Editing a minibinder against a Clostridium putative DNA-binding domain-containing protein

The starting design is a 63-residue minibinder with two helices, the second of which lies across the strands and loops of its target, a putative DNA-binding domain-containing protein from Clostridium.

Target sequence: MEINNYIFREDVEIECKEAKGGLPKDIWETYSSFANTSGGTIYLGVKEKKGDFTVSGVDTAEKILKEFWDNLNNPKKISSNILNESNVQVLDIDNNKVIKITVLKADRRQKPVYIGENPFNQGKHSGTFRRNYEGDYKCSNEEIKRMIADQLDRSQDSLIL

Starting design: MSAEELREMLKEVEKGLEEVAKAEKRAKSGKGSEAERYLMSQERRKLKLQAALLKERLKEAER

Backbone model:
Amino acid sequence: MEINNYIFREDVEIECKEAKGGLPKDIWETYSSFANTSGGTIYLGVKEKKGDFTVSGVDTAEKILKEFWDNLNNPKKISSNILNESNVQVLDIDNNKVIKITVLKADRRQKPVYIGENPFNQGKHSGTFRRNYEGDYKCSNEEIKRMIADQLDRSQDSLIL
Amino acid sequence: MSAEELREMLKEVEKGLEEVAKAEKRAKSGKGSEAERYLMSQERRKLKLQAALLKERLKEAER
Repeated sequence: MEINNYIFREDVEIECKEAKGGLPKDIWETYSSFANTSGGTIYLGVKEKKGDFTVSGVDTAEKILKEFWDNLNNPKKISSNILNESNVQVLDIDNNKVIKITVLKADRRQKPVYIGENPFNQGKHSGTFRRNYEGDYKCSNEEIKRMIADQLDRSQDSLIL
Repeated sequence: MSAEELREMLKEVEKGLEEVAKAEKRAKSGKGSEAERYLMSQERRKLKLQAALLKERLKEAER
């Protein structure tokens, strides 16, 4: 619904990123952190500076979206795709296009959601991220181990098995 | 969406920003928790983003 594109629920996290140069490399840290924590919405084509927001737009939404989906559907790049097509919308705002990406919180069976082939990856822009007070932070090894243990823990789903 | 509808939405968002500012003042002067201040800052960010999006949409409608 068009009006819902401009009204947020109280519990929704947001992150804005410029995208005039294409898909921002740090989008995956945000995807991982939103998926692993409480979900959130990413706006591509919006600049945030000192609490102020400016619509900057994207140049070629179709190219950015193709790259986004190609990466998200490649398990060597992104561990899992937890989105469907309705989670990604292109907004026409005056003479600009803005891409809205709604990332739902991953189910515990889907966590950890991580960048690359290894949740413990040490590289820049790789590994497992979480949301902590105004930012995306790389998870500690202990946090990742807990997510993996929670994913594999079937004692709550069956008595002995 | 009409310019009048967009102005009404923007007015509601700006009223919300005033309310968040009052709540932030109370939390800052009291012993509000870090979590409460974080939630209020996120509400402010969301309302400011919403206002920015509405203002851009309104530019075309008022041209």

Residues belong to the binder unless marked as the target's. L49 sits in a hydrophobic patch formed by target F8, I14, C16, Y43 and F53. Nearby, R45 and K48 form salt bridges with target E48 and D52, and K46 hydrogen-bonds to the backbone of a target loop. All structures and binding effects here come from computation, not measurement. Each candidate is made from, and compared with, the best design so far, called the template.

1. Is the candidate with M9->V, R45->A and R57->Y predicted to bind less or more avidly than the template? Result: Less avidly. Alanine loses R45's salt bridge to target E48 and its hydrogen bond to the target I14 backbone. V9 leaves target I3, Y57 gives up a salt bridge with target E2, and the binder settles differently. Any of these losses could contribute.

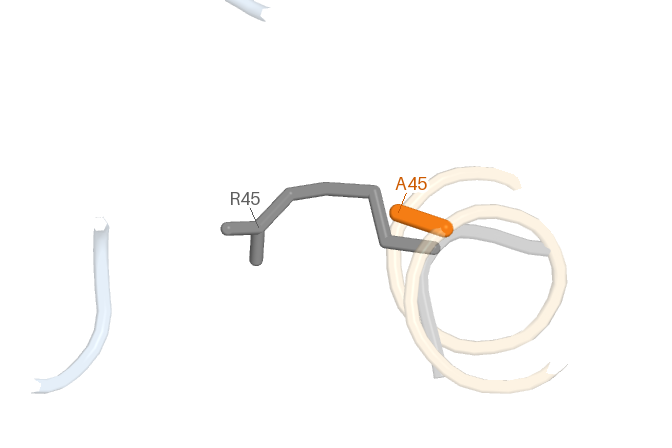
R45->A, with the old binder laid onto the new pose, shows the old side chain in gray and the new in orange; target residues, otherwise blue, are too distant to draw. Here and below, any dashes link polar atoms that lie close in one sampled model; a bond that most other predictions lack is treated as absent in the text.

2. Would A35->D, Y38->L and L49->R be expected to make the design bind less well? Result: Yes, far less well. No reliable placement emerges, so the new contacts are unknown. Putting a charge into L49's hydrophobic patch is a likely cause, although L38 also cannot keep Y38's hydrogen bond to target E13.

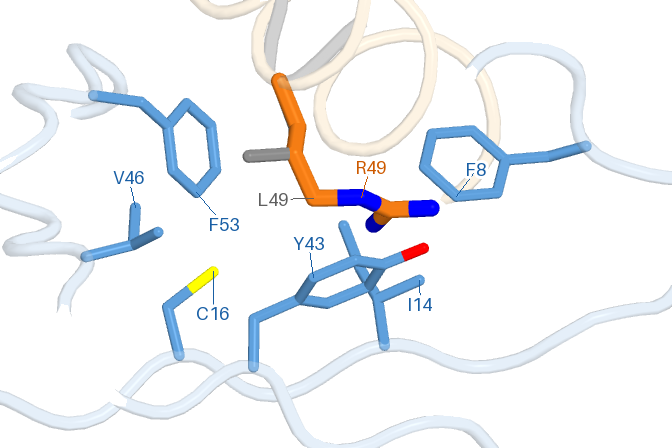
L49->R is laid onto the earlier pose, beside target F8, I14, C16, Y43, V46 and F53.

3. Will K46->Y let the modelled binder engage the target more strongly? Result: Yes, more strongly. Lysine's hydrogen bonds to the backbone of target R9, E10 and V12 give way to a ring resting against target R9 and V12. The binder shifts, bringing E19 and V20 of its first helix onto target Y6, and V20 onto target F8. The broader packing may outweigh the lost bonds. This candidate becomes the template.

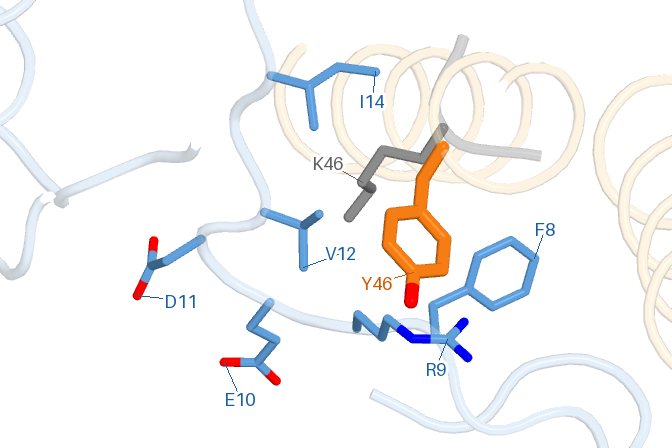
K46->Y is shown with target F8, R9, E10, V12 and I14.

4. If Y46->S, L53->F and E56->F are made, does predicted binding suffer? Result: Yes, severely. Serine only grazes target R9 and I14, and the binder shifts, losing the E19 and V20 contacts. Both phenylalanines find packing around target V55 and I93, so removing the ring at 46 is a plausible, though unisolated, cause.

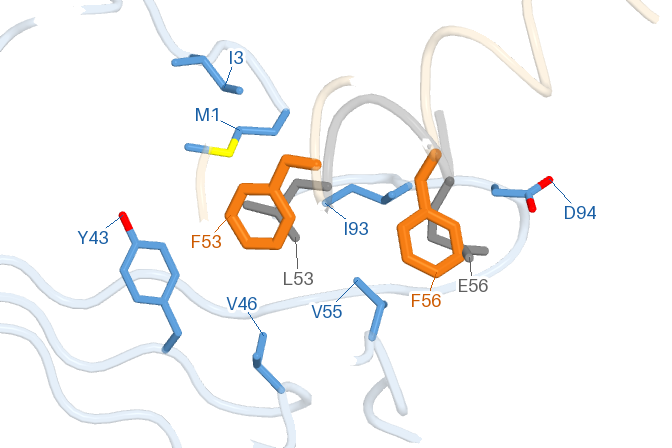
L53->F and E56->F are shown with target Y43, V46, V55, I93 and D94.

5. With Y38->H, S41->K and E56->P, is the candidate predicted to bind less or more avidly? Result: More avidly. Histidine preserves the hydrogen bond to target E13, and position 41 makes no lasting contact before or after. Proline stays against target I93 while removing a negative charge near target D94, which may relieve repulsion. All three edits enter the template.

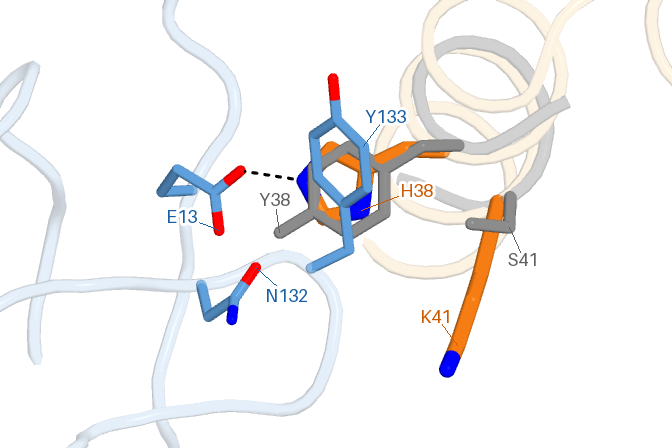
Y38->H and S41->K are shown with target E13, N132 and Y133.

6. Would the L39->R candidate be expected to bind less well than the template? Result: No, about as well. Arginine keeps leucine's contact with target F8 but drops those with target M1 and E10, suggesting that these add little. L39 stays.

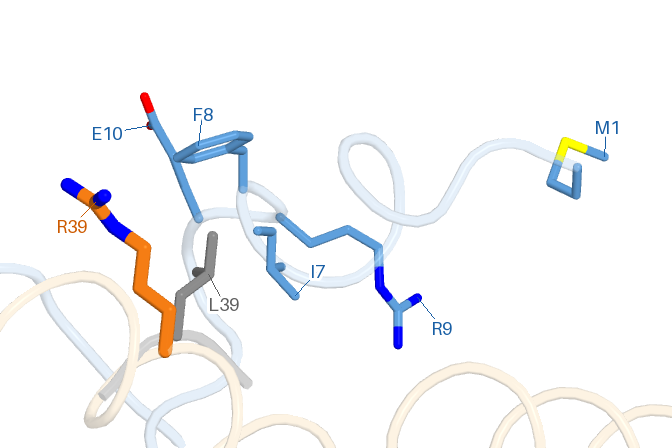
L39->R is shown with target M1, F8 and E10.

7. Will R26->K, E43->V and R45->P let the modelled binder engage more strongly? Result: No, less strongly. K26 loses touch with target N4, and valine cannot make E43's hydrogen bond to target Y6. Proline retains only target F53 among R45's partners and may also strain the helix. The binder shifts, and the three effects cannot be separated.

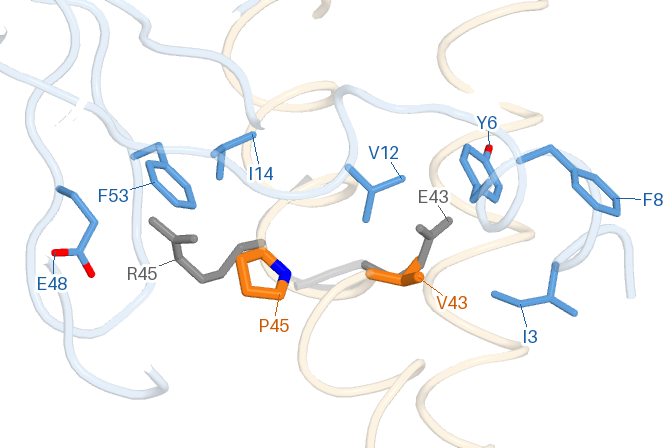
E43->V and R45->P are shown with target Y6, F8, I14, E48 and F53.

8. If R45->L, K48->N and Q50->F are made, does predicted binding suffer? Result: Yes, severely. L45 packs broadly and F50 reaches target Y6, but the salt bridges to target E48 and D52 both vanish as the binder shifts. Added hydrophobic contact seems a poor substitute for charge pairing along this acidic edge.

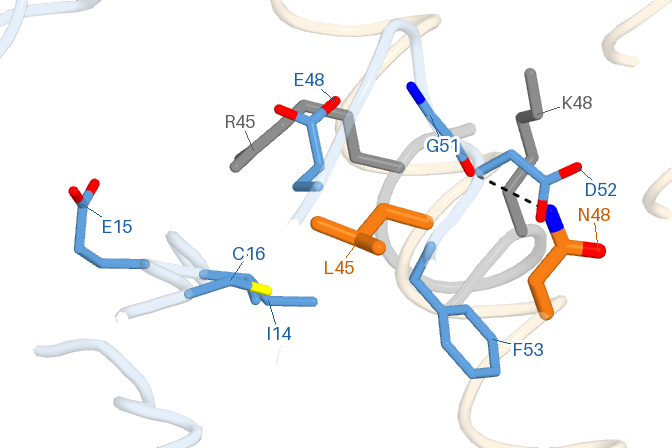
R45->L and K48->N are shown with target I14, E48, G51, D52 and F53.

9. Is the E19->L candidate predicted to bind less or more avidly? Result: Equally avidly. Either side chain leans on target Y6, so the contact appears not to need a charge. The template keeps E19.

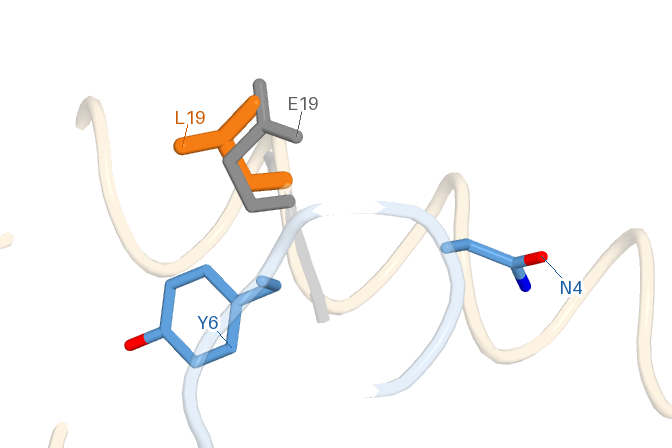
E19->L is shown with target N4 and Y6.

10. Would G32->A, L53->M and E60->Q be expected to make the design bind less well? Result: No, better. Glutamine replaces an acid near target D94 with a neutral amide that hydrogen-bonds to that residue's backbone, a plausible source of the gain. Methionine keeps leucine's partners, target Y43 and I93, while L49 gains target V46. Position 32 remains out of steady contact. The three edits join the template together.

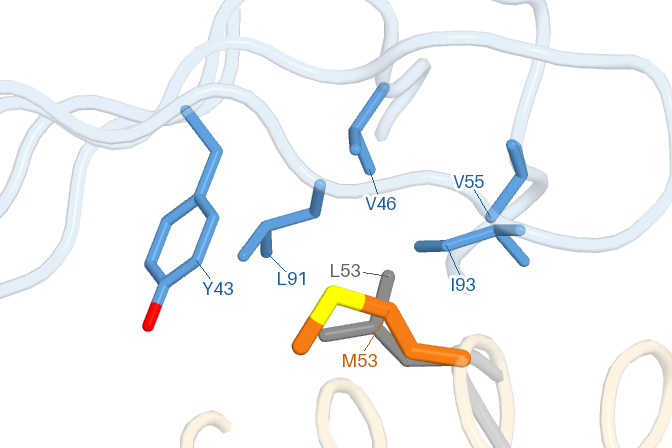
L53->M is shown with target Y43, V46, V55, L91 and I93.

11. Will Y46->E, A52->I and Q60->E let the modelled binder engage more strongly? Result: No, less strongly. E46 gains a salt bridge with target R9 but loses the ring's packing against target R9 and V12. E60 gives up the hydrogen bond to target D94, while position 52 still meets target F53. The new charge pair apparently cannot cover the losses.

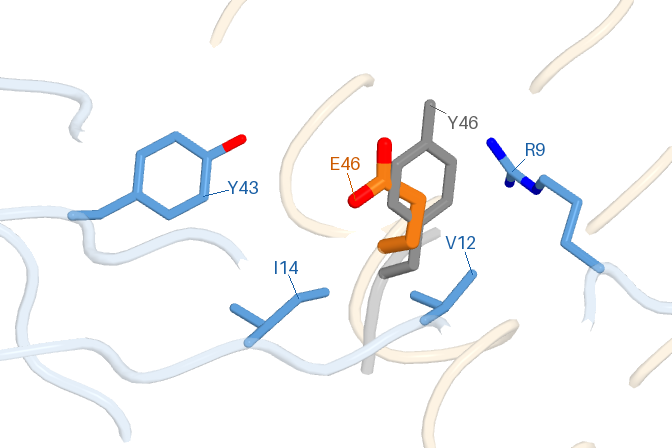
Y46->E is shown with target R9, V12, I14 and Y43.

12. If L39->R, M40->L and Y46->F are made, does predicted binding suffer? Result: No, it holds steady. Positions 39 and 40 largely let go of the target, and the ring at 46 moves from target R9, V12 and I14 to target F8 as the binder shifts. The contacts do not explain this tolerance, though tyrosine's hydroxyl looks dispensable. The template is unchanged.

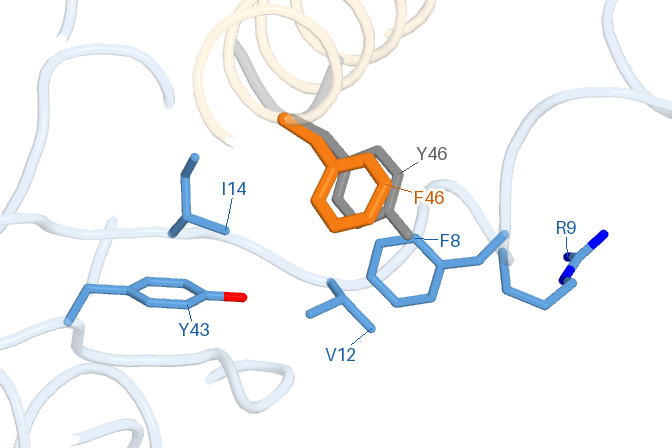
Y46->F is shown with target F8, R9, V12 and I14.

13. With E36->R, L47->Y and L49->M, is the candidate predicted to bind less or more avidly? Result: Less avidly. R36 gains packing against target I3 and position 47 remains marginal, but methionine loses L49's contacts with target C16 and V46. Branched leucine may fit this patch better, although first-helix contacts also disappear.

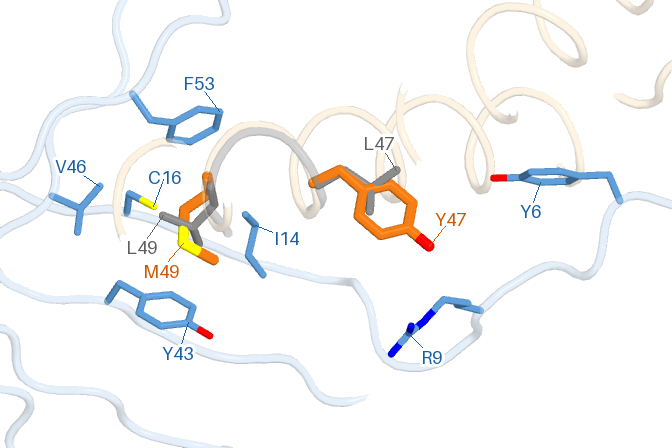
L49->M and L47->Y are shown with target R9, I14, C16, Y43, V46 and F53.

14. Would the K22->Y candidate be expected to bind less well? Result: No, about as well. Tyrosine rests on target N4, which lysine only brushes, but this loop contact seems to offer little. The edit is not kept.

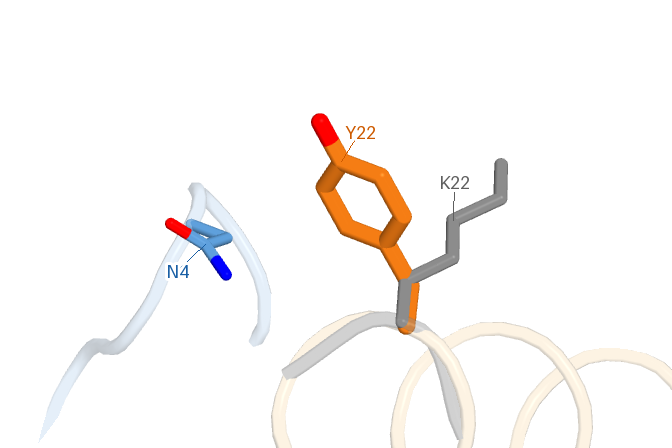
K22->Y is shown with target N4.

15. Will K41->R let the modelled binder engage more strongly? Result: No, about as strongly. Arginine turns a glancing contact with target Y133 into a hydrogen bond to its backbone, perhaps merely replacing a bond to water. K41 stays.

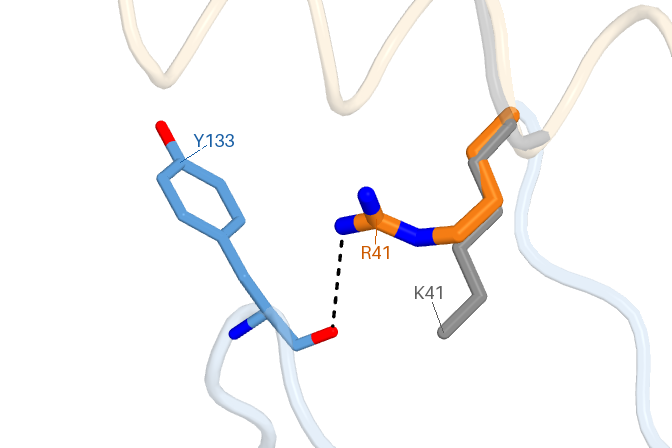
K41->R is shown with target Y133.

16. If E18->K, E34->R and M40->L are made, does predicted binding suffer? Result: No, it holds steady. Position 18 stays off the interface, and R34 adds a salt bridge with target E134. L40 keeps target I3 but loses target F8, which V20 and A23 also release. Gains and losses may cancel, and the template stands.

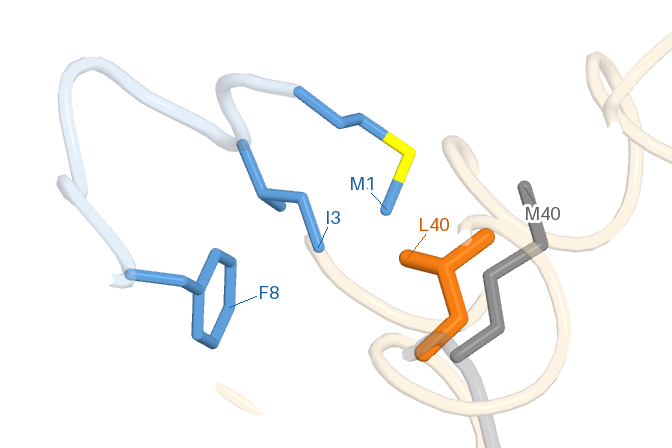
M40->L is shown with target M1, I3 and F8.

17. Is the M53->F candidate predicted to bind less or more avidly? Result: Equally avidly. The ring adds target V46 and V55 to methionine's partners, but L49 loses target V46, so packing may simply be redistributed. M53 stays.

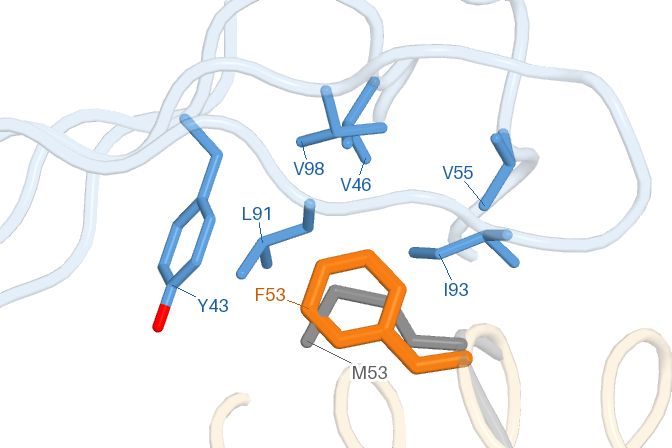
M53->F is shown with target Y43, V46, V55 and I93.

18. Would E36->M, L49->F and P56->Q be expected to make the design bind less well? Result: Yes, far less well. M36 settles against target M1 and I3, and Q56 hydrogen-bonds to target D94. However, F49 loses target V46, and the hydrogen bonds from H38 to target E13 and from E43 to target R9 break. A bulky ring at 49 may unsettle the wider interface.

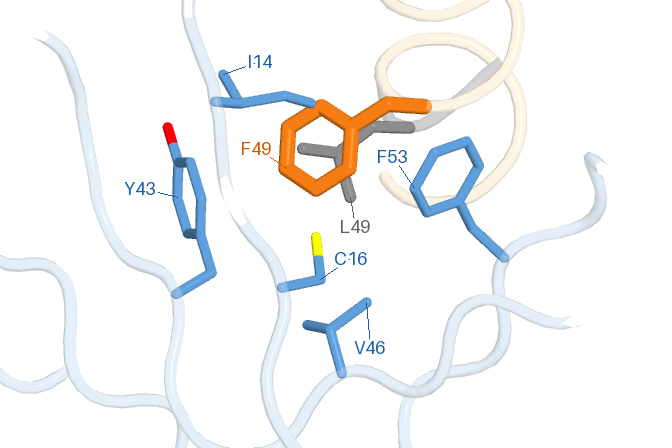
L49->F is shown with target I14, C16, Y43, V46 and F53.

19. Will G16->N, E19->L and K22->S let the modelled binder engage more strongly? Result: No, about as strongly. N16 and V20 gain packing against target Y6, and L19 preserves it, while S22 leaves target N4 and R26 loses its hydrogen bond there. The exchange appears even, and none of these edits is kept.

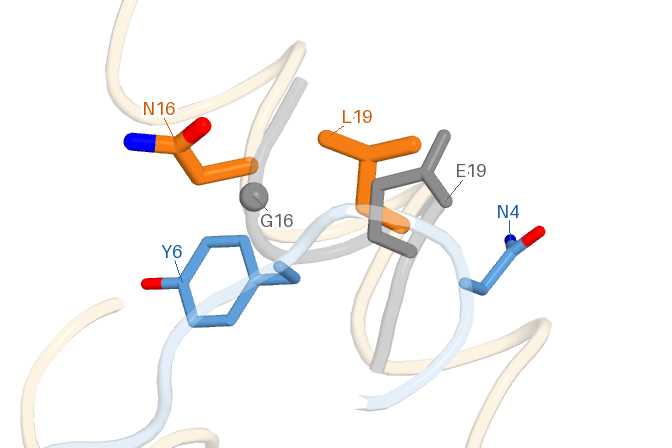
E19->L and G16->N are shown with target N4 and Y6.

The best design overall is candidate 10, which is predicted to bind far better than the start and has a confidently modelled interface. It carries G32->A, Y38->H, S41->K, K46->Y, L53->M, E56->P and E60->Q.

Final design: MSAEELREMLKEVEKGLEEVAKAEKRAKSGKASEAERHLMKQERRYLKLQAAMLKPRLKQAER

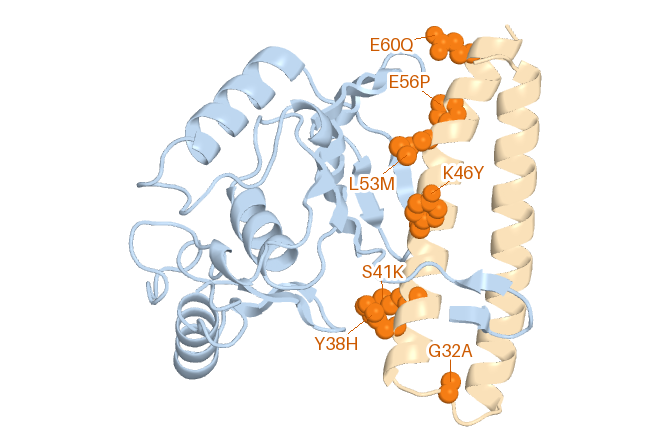
The final complex shows the target in pale blue and the binder in pale orange, with side chains that differ from the start as orange spheres.

The predictions favor a helix anchored by leucine at 49, among target I14, C16, Y43, V46 and F53, with R45 and K48 pairing with target E48 and D52. Every candidate that replaces one of these three fares worse, though always alongside other edits. Position 46 appears to want an aromatic ring beside the loop around target R9: tyrosine gives the only gain traced to a single edit, and phenylalanine is tolerated.

Further along, the predictions favor a hydrophobic side chain at 53 against target Y43 and I93, and uncharged residues near target D94, here proline at 56 and glutamine at 60. Positions 19, 22, 39 and 41 are more forgiving. The changes to avoid, as far as grouped edits can tell, are charge or extra bulk at 49, a small or acidic residue at 46, acids near target D94, and trading the salt bridges at 45 and 48 for hydrophobic contact.